Student: The target is flavin reductase from an unclassified member of the Cyanobacteriota.

Target sequence: MSTTVGQQAPETFAKALGRVASGIYIISTGRLPDAQGMLTSWVMQAGFEPPQLTIAVARERSILPKLAVGSMLVVNILGEQSNELMKPFVKTQDNAFESLSTEQNEFGVILKDAVAFLNAEVKDQWVLGDHVVLQCLVHEGKMLREDIQPWVHVRKNGFNY

Starting minibinder: GYEKYPTAEDRLFAIFADIFVEFMREEGKEVTVDAIFEEYSDFMNEFAPGYADREEMRGFLEEAIAQ

Predicted structure:
Amino acid sequence: MSTTVGQQAPETFAKALGRVASGIYIISTGRLPDAQGMLTSWVMQAGFEPPQLTIAVARERSILPKLAVGSMLVVNILGEQSNELMKPFVKTQDNAFESLSTEQNEFGVILKDAVAFLNAEVKDQWVLGDHVVLQCLVHEGKMLREDIQPWVHVRKNGFNY
Amino acid sequence: GYEKYPTAEDRLFAIFADIFVEFMREEGKEVTVDAIFEEYSDFMNEFAPGYADREEMRGFLEEAIAQ
């Protein structure tokens, strides 16, 4: 990644950029057994009325064709005790959800051991350099594990996830 | 386990290291730092583009392998 004209060199602000906190999430879309999931960190609330999120997805991610405008998805919010939920999604595999406790709905696959889930619909997309940003309308959601702290992730270098 | 690490970031890296080692063992692959970097380079680049430096991650992998 190179800087554009008129900006400081990336190494001068990499630590500060890394302090933009995020969570850790599994985004799911589609129906089992063909549902697809993605471990990601760049989900951000983007409005109250209507309730909205943005999700930034690297342009090369294989899930993107399934997240076109009008697509339904589930945002599964992970916590500090969610290690087993992450494991199936660190590599491409056809049956990632088989080892997990799940519930299927019209938006996608809920991970029942997650902290919470949000059911959302992609309303628009923008290509912003090396990422596509999805504008998502939140339809509904539910707390699942109130005893688990949601993950808060920061980075030592903001040019990493 | 992971509460011994001072930051949430370190805990997450330790978790990924354990997951990578677990998969290498389950799949009967060589369990070394270099083999893991080669096997999971796509995930690391997709999720953590700066991992090309890898010195920080090497320590977590070495600890995970030793277990």

Tutor: All structures and binding outcomes here are computed predictions, not measurements.

Student: In the first trial, does E46W make a stronger or weaker binder?

Tutor: Neither; predicted binding is comparable, so the starting design stays. Binder Glu46, in helix 2, forms a salt bridge with target Arg61. Tryptophan instead lies against target Ala58, Glu60 and Tyr161, perhaps an even trade.

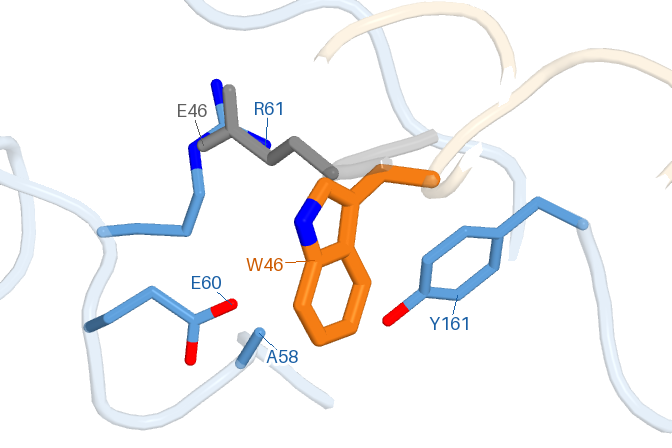
E46W, with the old side chain gray, the new one orange, and target Ala58, Glu60, Arg61 and Tyr161 blue. Only one of the repeated predictions is pictured each time, with dashes for its possible hydrogen bonds; a bond that most other predictions lack is treated as absent in the text.

Student: A8S: keep or toss?

Tutor: Keep; predicted binding improves, making this the current lead. In helix 1, alanine only grazes target Trp151 and Val152. Serine rests against Trp151 and hydrogen-bonds to target His153 and the Val154 backbone, so its small hydroxyl probably satisfies nearby polar groups.

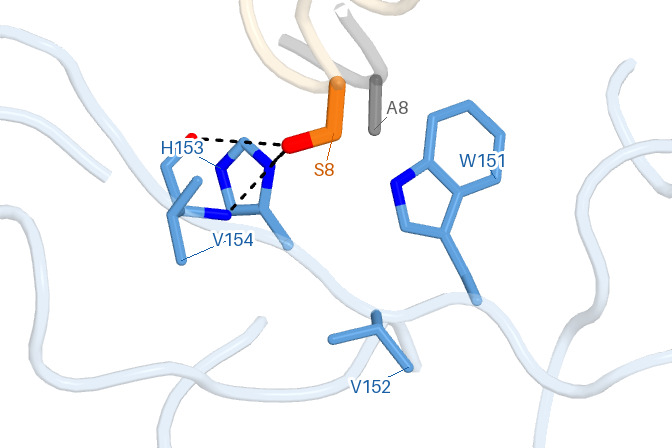
A8S beside target Trp151, Val152, His153 and Val154.

Student: Does I15F gain or lose affinity?

Tutor: It loses predicted affinity. Isoleucine in helix 1 meets target Asn83 and Trp151. Phenylalanine leaves Trp151 for target Glu84 and Met86, while binder Ile19 loses target Val90. The ring may be too bulky here.

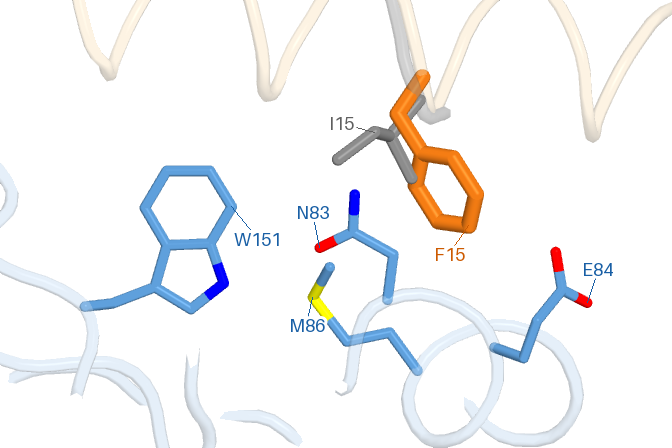
I15F with target Asn83, Glu84, Met86 and Trp151.

Student: Up, down or flat: how does E9L with E56D affect binding?

Tutor: Down, by prediction. Leucine in helix 1 still contacts target Arg155 and Lys156 but cannot reproduce glutamate's hydrogen bond to the Lys156 backbone. Aspartate in helix 3 gains a salt bridge to that lysine. The lost bond may matter more, though neither replacement is isolated.

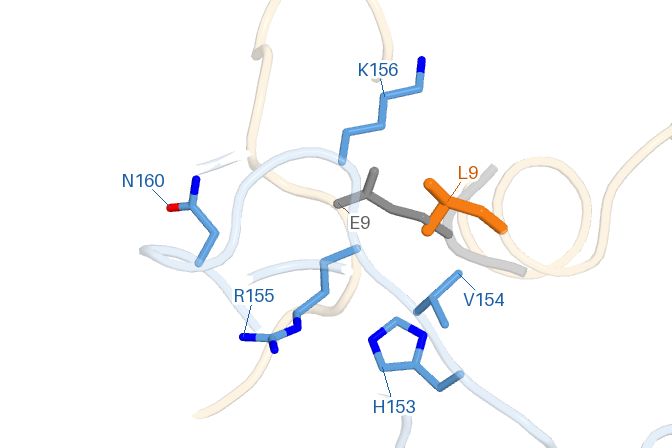
E9L near target Arg155 and Lys156.

Student: Would F23E bind more strongly or more weakly?

Tutor: More weakly, in the model. The helix 1 phenylalanine covers target Lys87, Val90 and Lys91, whereas glutamate retains only Lys87. Despite their positive tips, these lysines seem to favor a ring against their hydrocarbon stems.

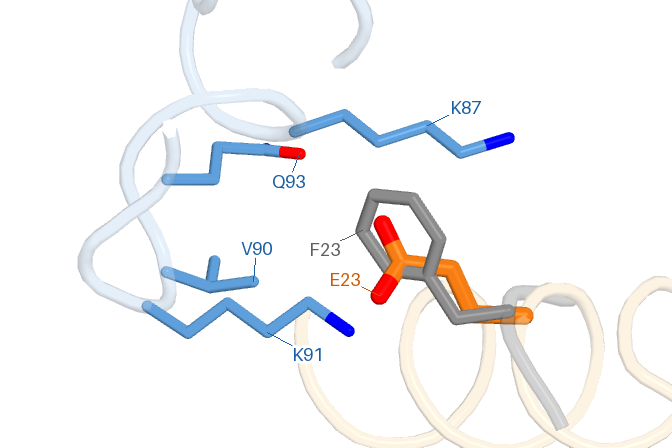
F23E with target Lys87, Val90 and Lys91.

Student: Keep or toss F16K?

Tutor: Toss; predicted binding is far worse. This helix 1 phenylalanine sits against target Leu39 and Val90, while lysine scarcely reaches Leu39. That probably sacrifices packing and puts a charge in a greasy patch.

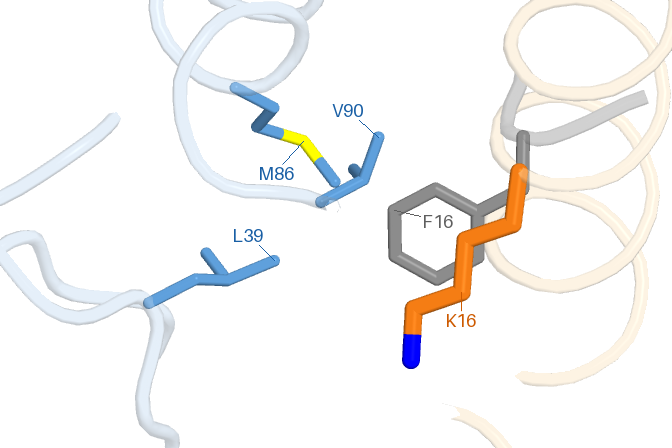
F16K with target Leu39, Met86 and Val90.

Student: Tell me whether D10K with Y51T gains or loses affinity.

Tutor: Neither; predicted affinity is similar, so neither is kept. In helix 1, a salt bridge to target Lys156 becomes a meeting of like charges. Binder loop position 51 goes from brushing target Asn160 to brushing Tyr161. The binder also shifts, bringing its Leu12 against target Ile24, which may compensate.

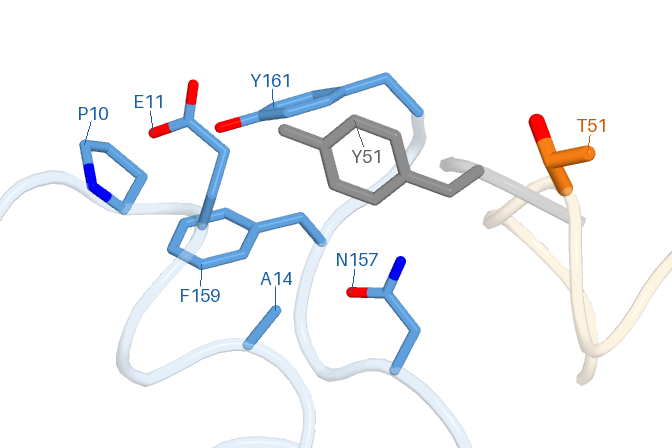
Y51T near target Asn157, Phe159 and Tyr161.

Student: Up, down or flat for E27K?

Tutor: Predicted binding goes down. The helix 1 glutamate pairs with target Lys91, and reversing its charge likely turns attraction into repulsion.

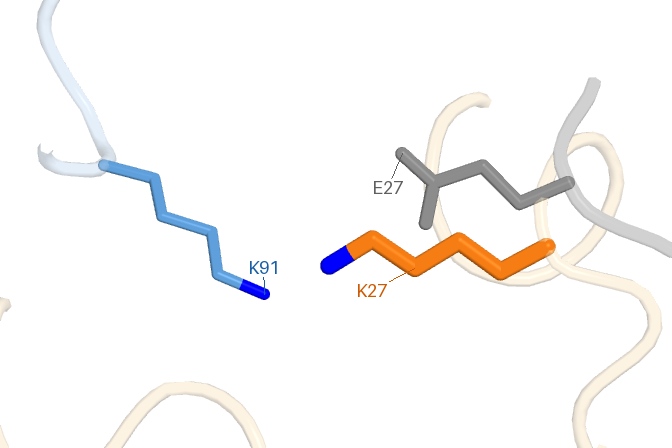
E27K beside target Lys91.

Student: Would you call A48S stronger or weaker?

Tutor: Neither, as modelled, so alanine stays. Both side chains at this loop position only skim target Asn160, and the hydroxyl gains no evident partner.

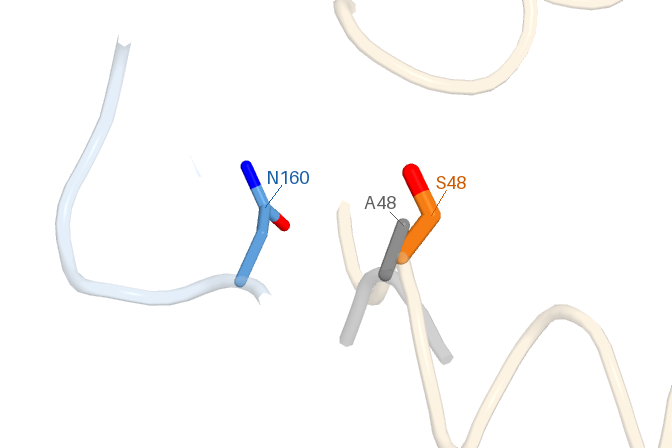
A48S beside target Asn160.

Student: E27S with Y40L: keep or toss?

Tutor: Toss; computed binding worsens. Serine gives up the salt bridge to target Lys91, although binder Glu39 picks one up. Leucine in helix 2 contacts Lys91 as tyrosine does, but binder Phe23 loses target Lys87 and Val90. Either replacement could be responsible.

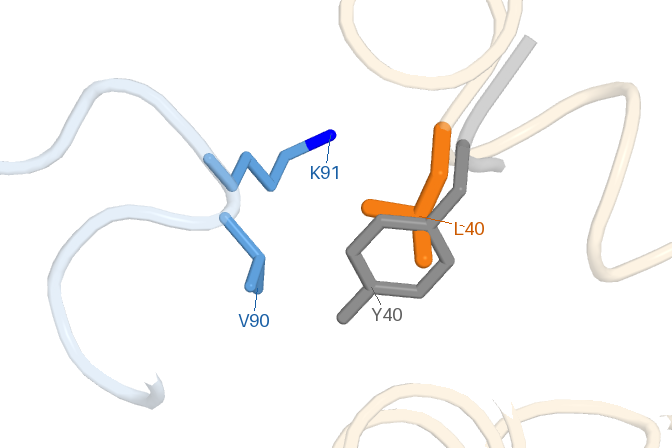
Y40L with target Val90 and Lys91.

Student: Does F47Y gain or lose affinity?

Tutor: Neither; expected affinity holds, and the current lead stays. This helix 2 residue exchanges packing and a backbone hydrogen bond with target Tyr161 for packing against target Leu39 and a bond to its backbone, apparently of similar worth.

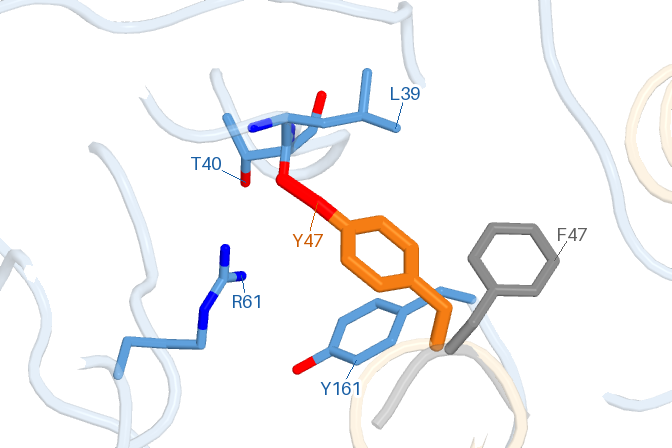
F47Y with target Leu39, Thr40 and Tyr161.

Student: Up, down or flat for F23Y with E38A?

Tutor: Up, in the prediction, and both join the current lead. Tyrosine preserves the ring's contacts with target Lys87, Val90 and Lys91 and adds a hydrogen bond to the Lys87 backbone. Binder position 38, in helix 2, has no lasting target contact either way. The new bond is a plausible cause, but the two replacements are not tested separately.

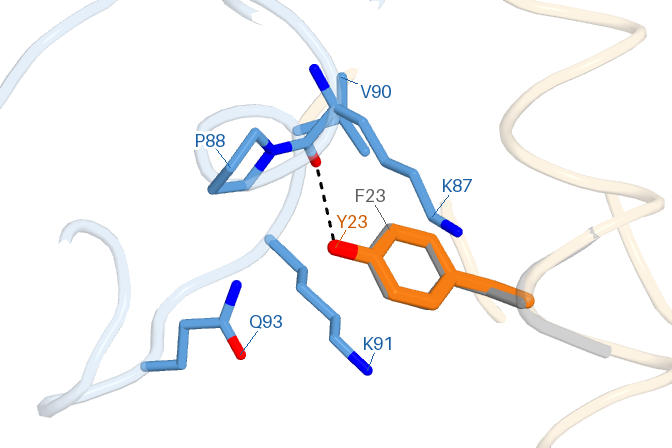
F23Y with target Lys87, Val90, Lys91 and Gln93.

Student: Would Y23H with E27Q be stronger or weaker?

Tutor: Weaker, by prediction. The smaller histidine loses tyrosine's hydrogen bond and hardly reaches target Lys87 and Val90. Neutral glutamine loses the salt bridge to target Lys91. Both losses may contribute.

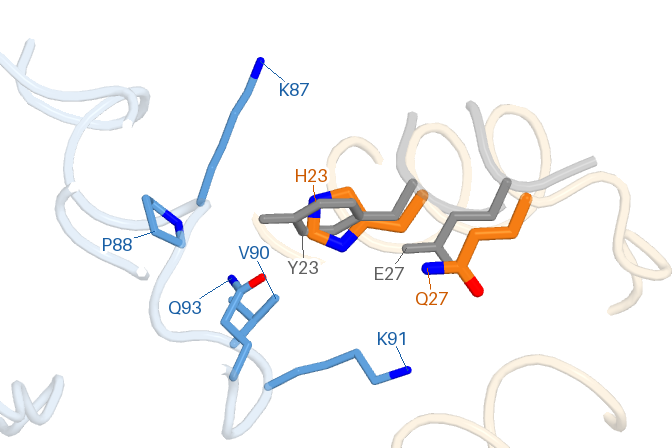
Y23H and E27Q with target Lys87, Val90 and Lys91.

Student: E46L: keep or toss?

Tutor: Either would do; modelled binding is about the same, and glutamate stays. Leucine still leans on target Arg61 without the salt bridge, again suggesting that this charge pair is dispensable.

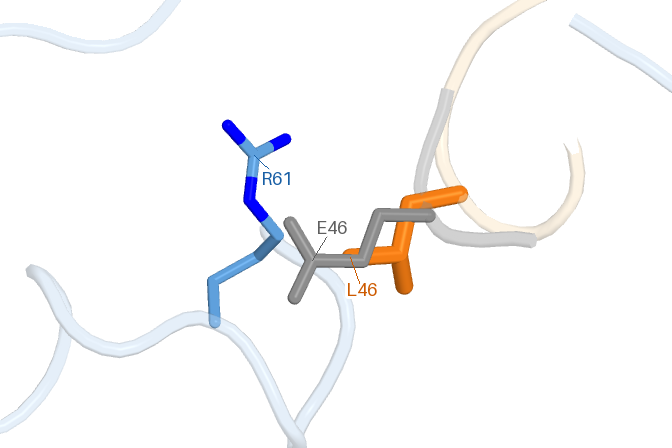
E46L beside target Arg61.

Student: Tell me whether F47W gains or loses affinity.

Tutor: It gains predicted affinity and becomes the current lead. Phenylalanine at this stage contacts target Leu39 and Thr40. Tryptophan keeps both, adds target Ile24 and Tyr161, and makes a backbone-to-backbone hydrogen bond with Tyr161. Its broader ring probably fills this largely hydrophobic site more completely.

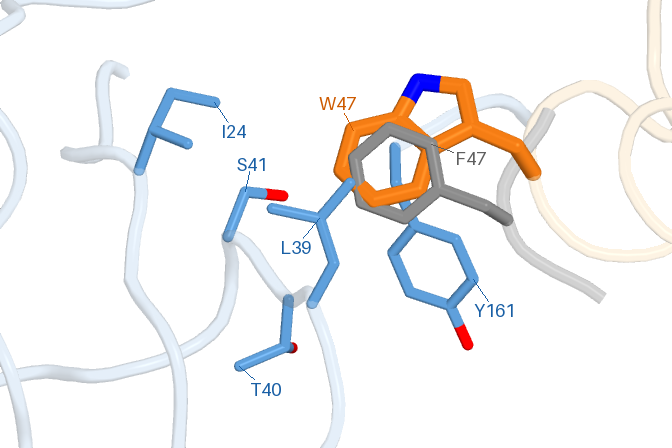
F47W with target Ile24, Leu39, Thr40 and Tyr161.

Student: Is binding up, down or flat with F43V?

Tutor: Down, as computed. Phenylalanine in helix 2 spans target Leu39 and Val90, while valine only brushes Val90. It is hydrophobic but seemingly too short.

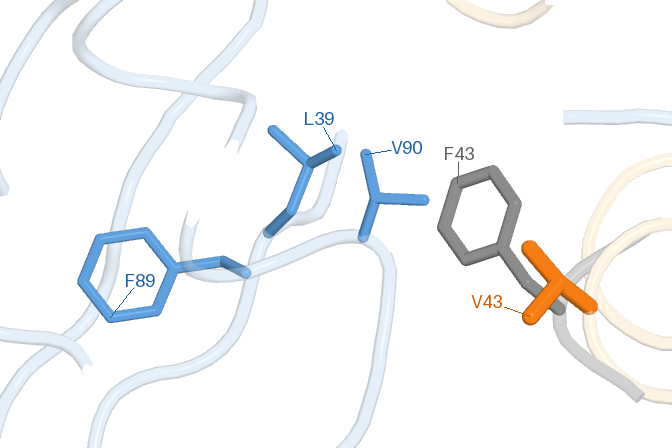
F43V with target Leu39, Phe89 and Val90.

Student: Does Y2H with F43L make a stronger or weaker binder?

Tutor: Much weaker, in the model. Binder Tyr2, in a loop, lies against target Asn83 and hydrogen-bonds to it; histidine keeps only a faint contact. Leucine touches target Val90 and Lys91 but, like valine, misses Leu39. How the damage divides between them is unknown.

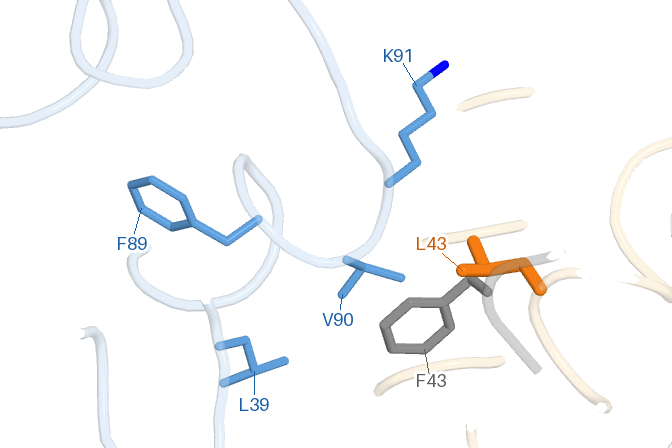
F43L with target Leu39, Val90 and Lys91.

Student: Keep or toss E26M with E46V?

Tutor: Toss; predicted binding worsens. Methionine in helix 1 forfeits the salt bridge to target Lys87 and finds no stable contact. Valine loses the bridge to target Arg61 but rests against it and Tyr161. Since binder position 46 tolerates other replacements, E26M is the likelier cause, though unproven.

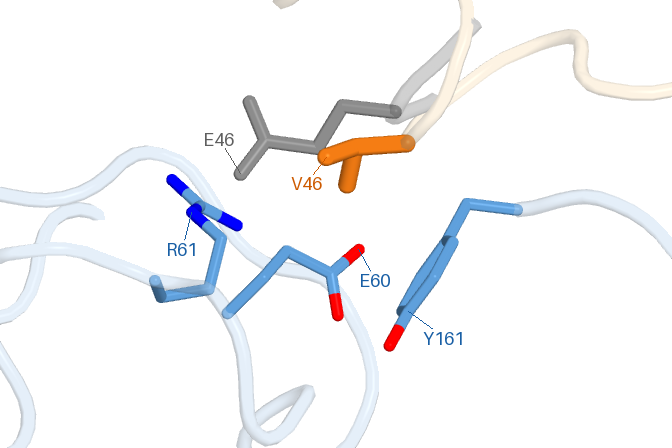
E46V with target Glu60, Arg61 and Tyr161.

Student: Does P49D gain or lose affinity?

Tutor: It loses predicted affinity. The loop proline grazes target Phe159 and Asn160, and aspartate grazes Asn157 and Asn160, which explains little. Binder Trp47 does lose its backbone bond to target Tyr161, so proline's rigidity may help position this stretch.

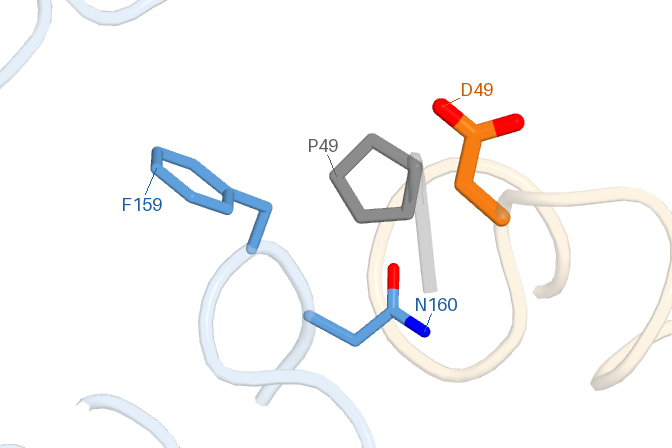
P49D near target Phe159 and Asn160.

Student: Which design is best overall?

Tutor: The one carrying A8S, F23Y, E38A and F47W, which is predicted to bind far better than the start, with a confidently modelled interface.

Final sequence: GYEKYPTSEDRLFAIFADIFVEYMREEGKEVTVDAIFAEYSDFMNEWAPGYADREEMRGFLEEAIAQ

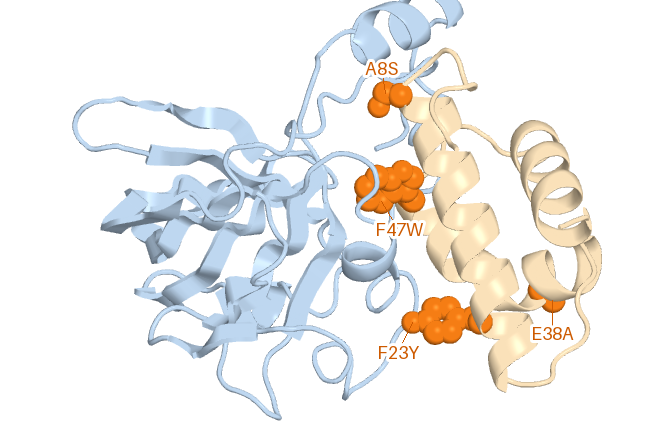
The final complex, with the target pale blue, the binder pale orange and the side chains changed by A8S, F23Y, E38A and F47W as orange spheres.

Student: What does this target want from a binder?

Tutor: The predictions favor a hydrophobic center built from large rings: binder Phe16 and Phe43 over target Leu39 and Val90, and binder Trp47 against target Ile24, Leu39, Thr40 and Tyr161. Around it, they favor hydroxyls with partners, namely binder Ser8 by target Trp151 and His153, and probably binder Tyr23 by the target's Lys87 backbone. Acidic side chains at binder position 27, and probably 26, suit target Lys91 and Lys87, respectively.

On the binder, they argue against lysine at 16 or 27, glutamate at 23, smaller side chains at 43, phenylalanine in place of Ile15, and aspartate in place of Pro49. Position 46 is more forgiving, so a salt bridge seen in a model is not always one the design needs.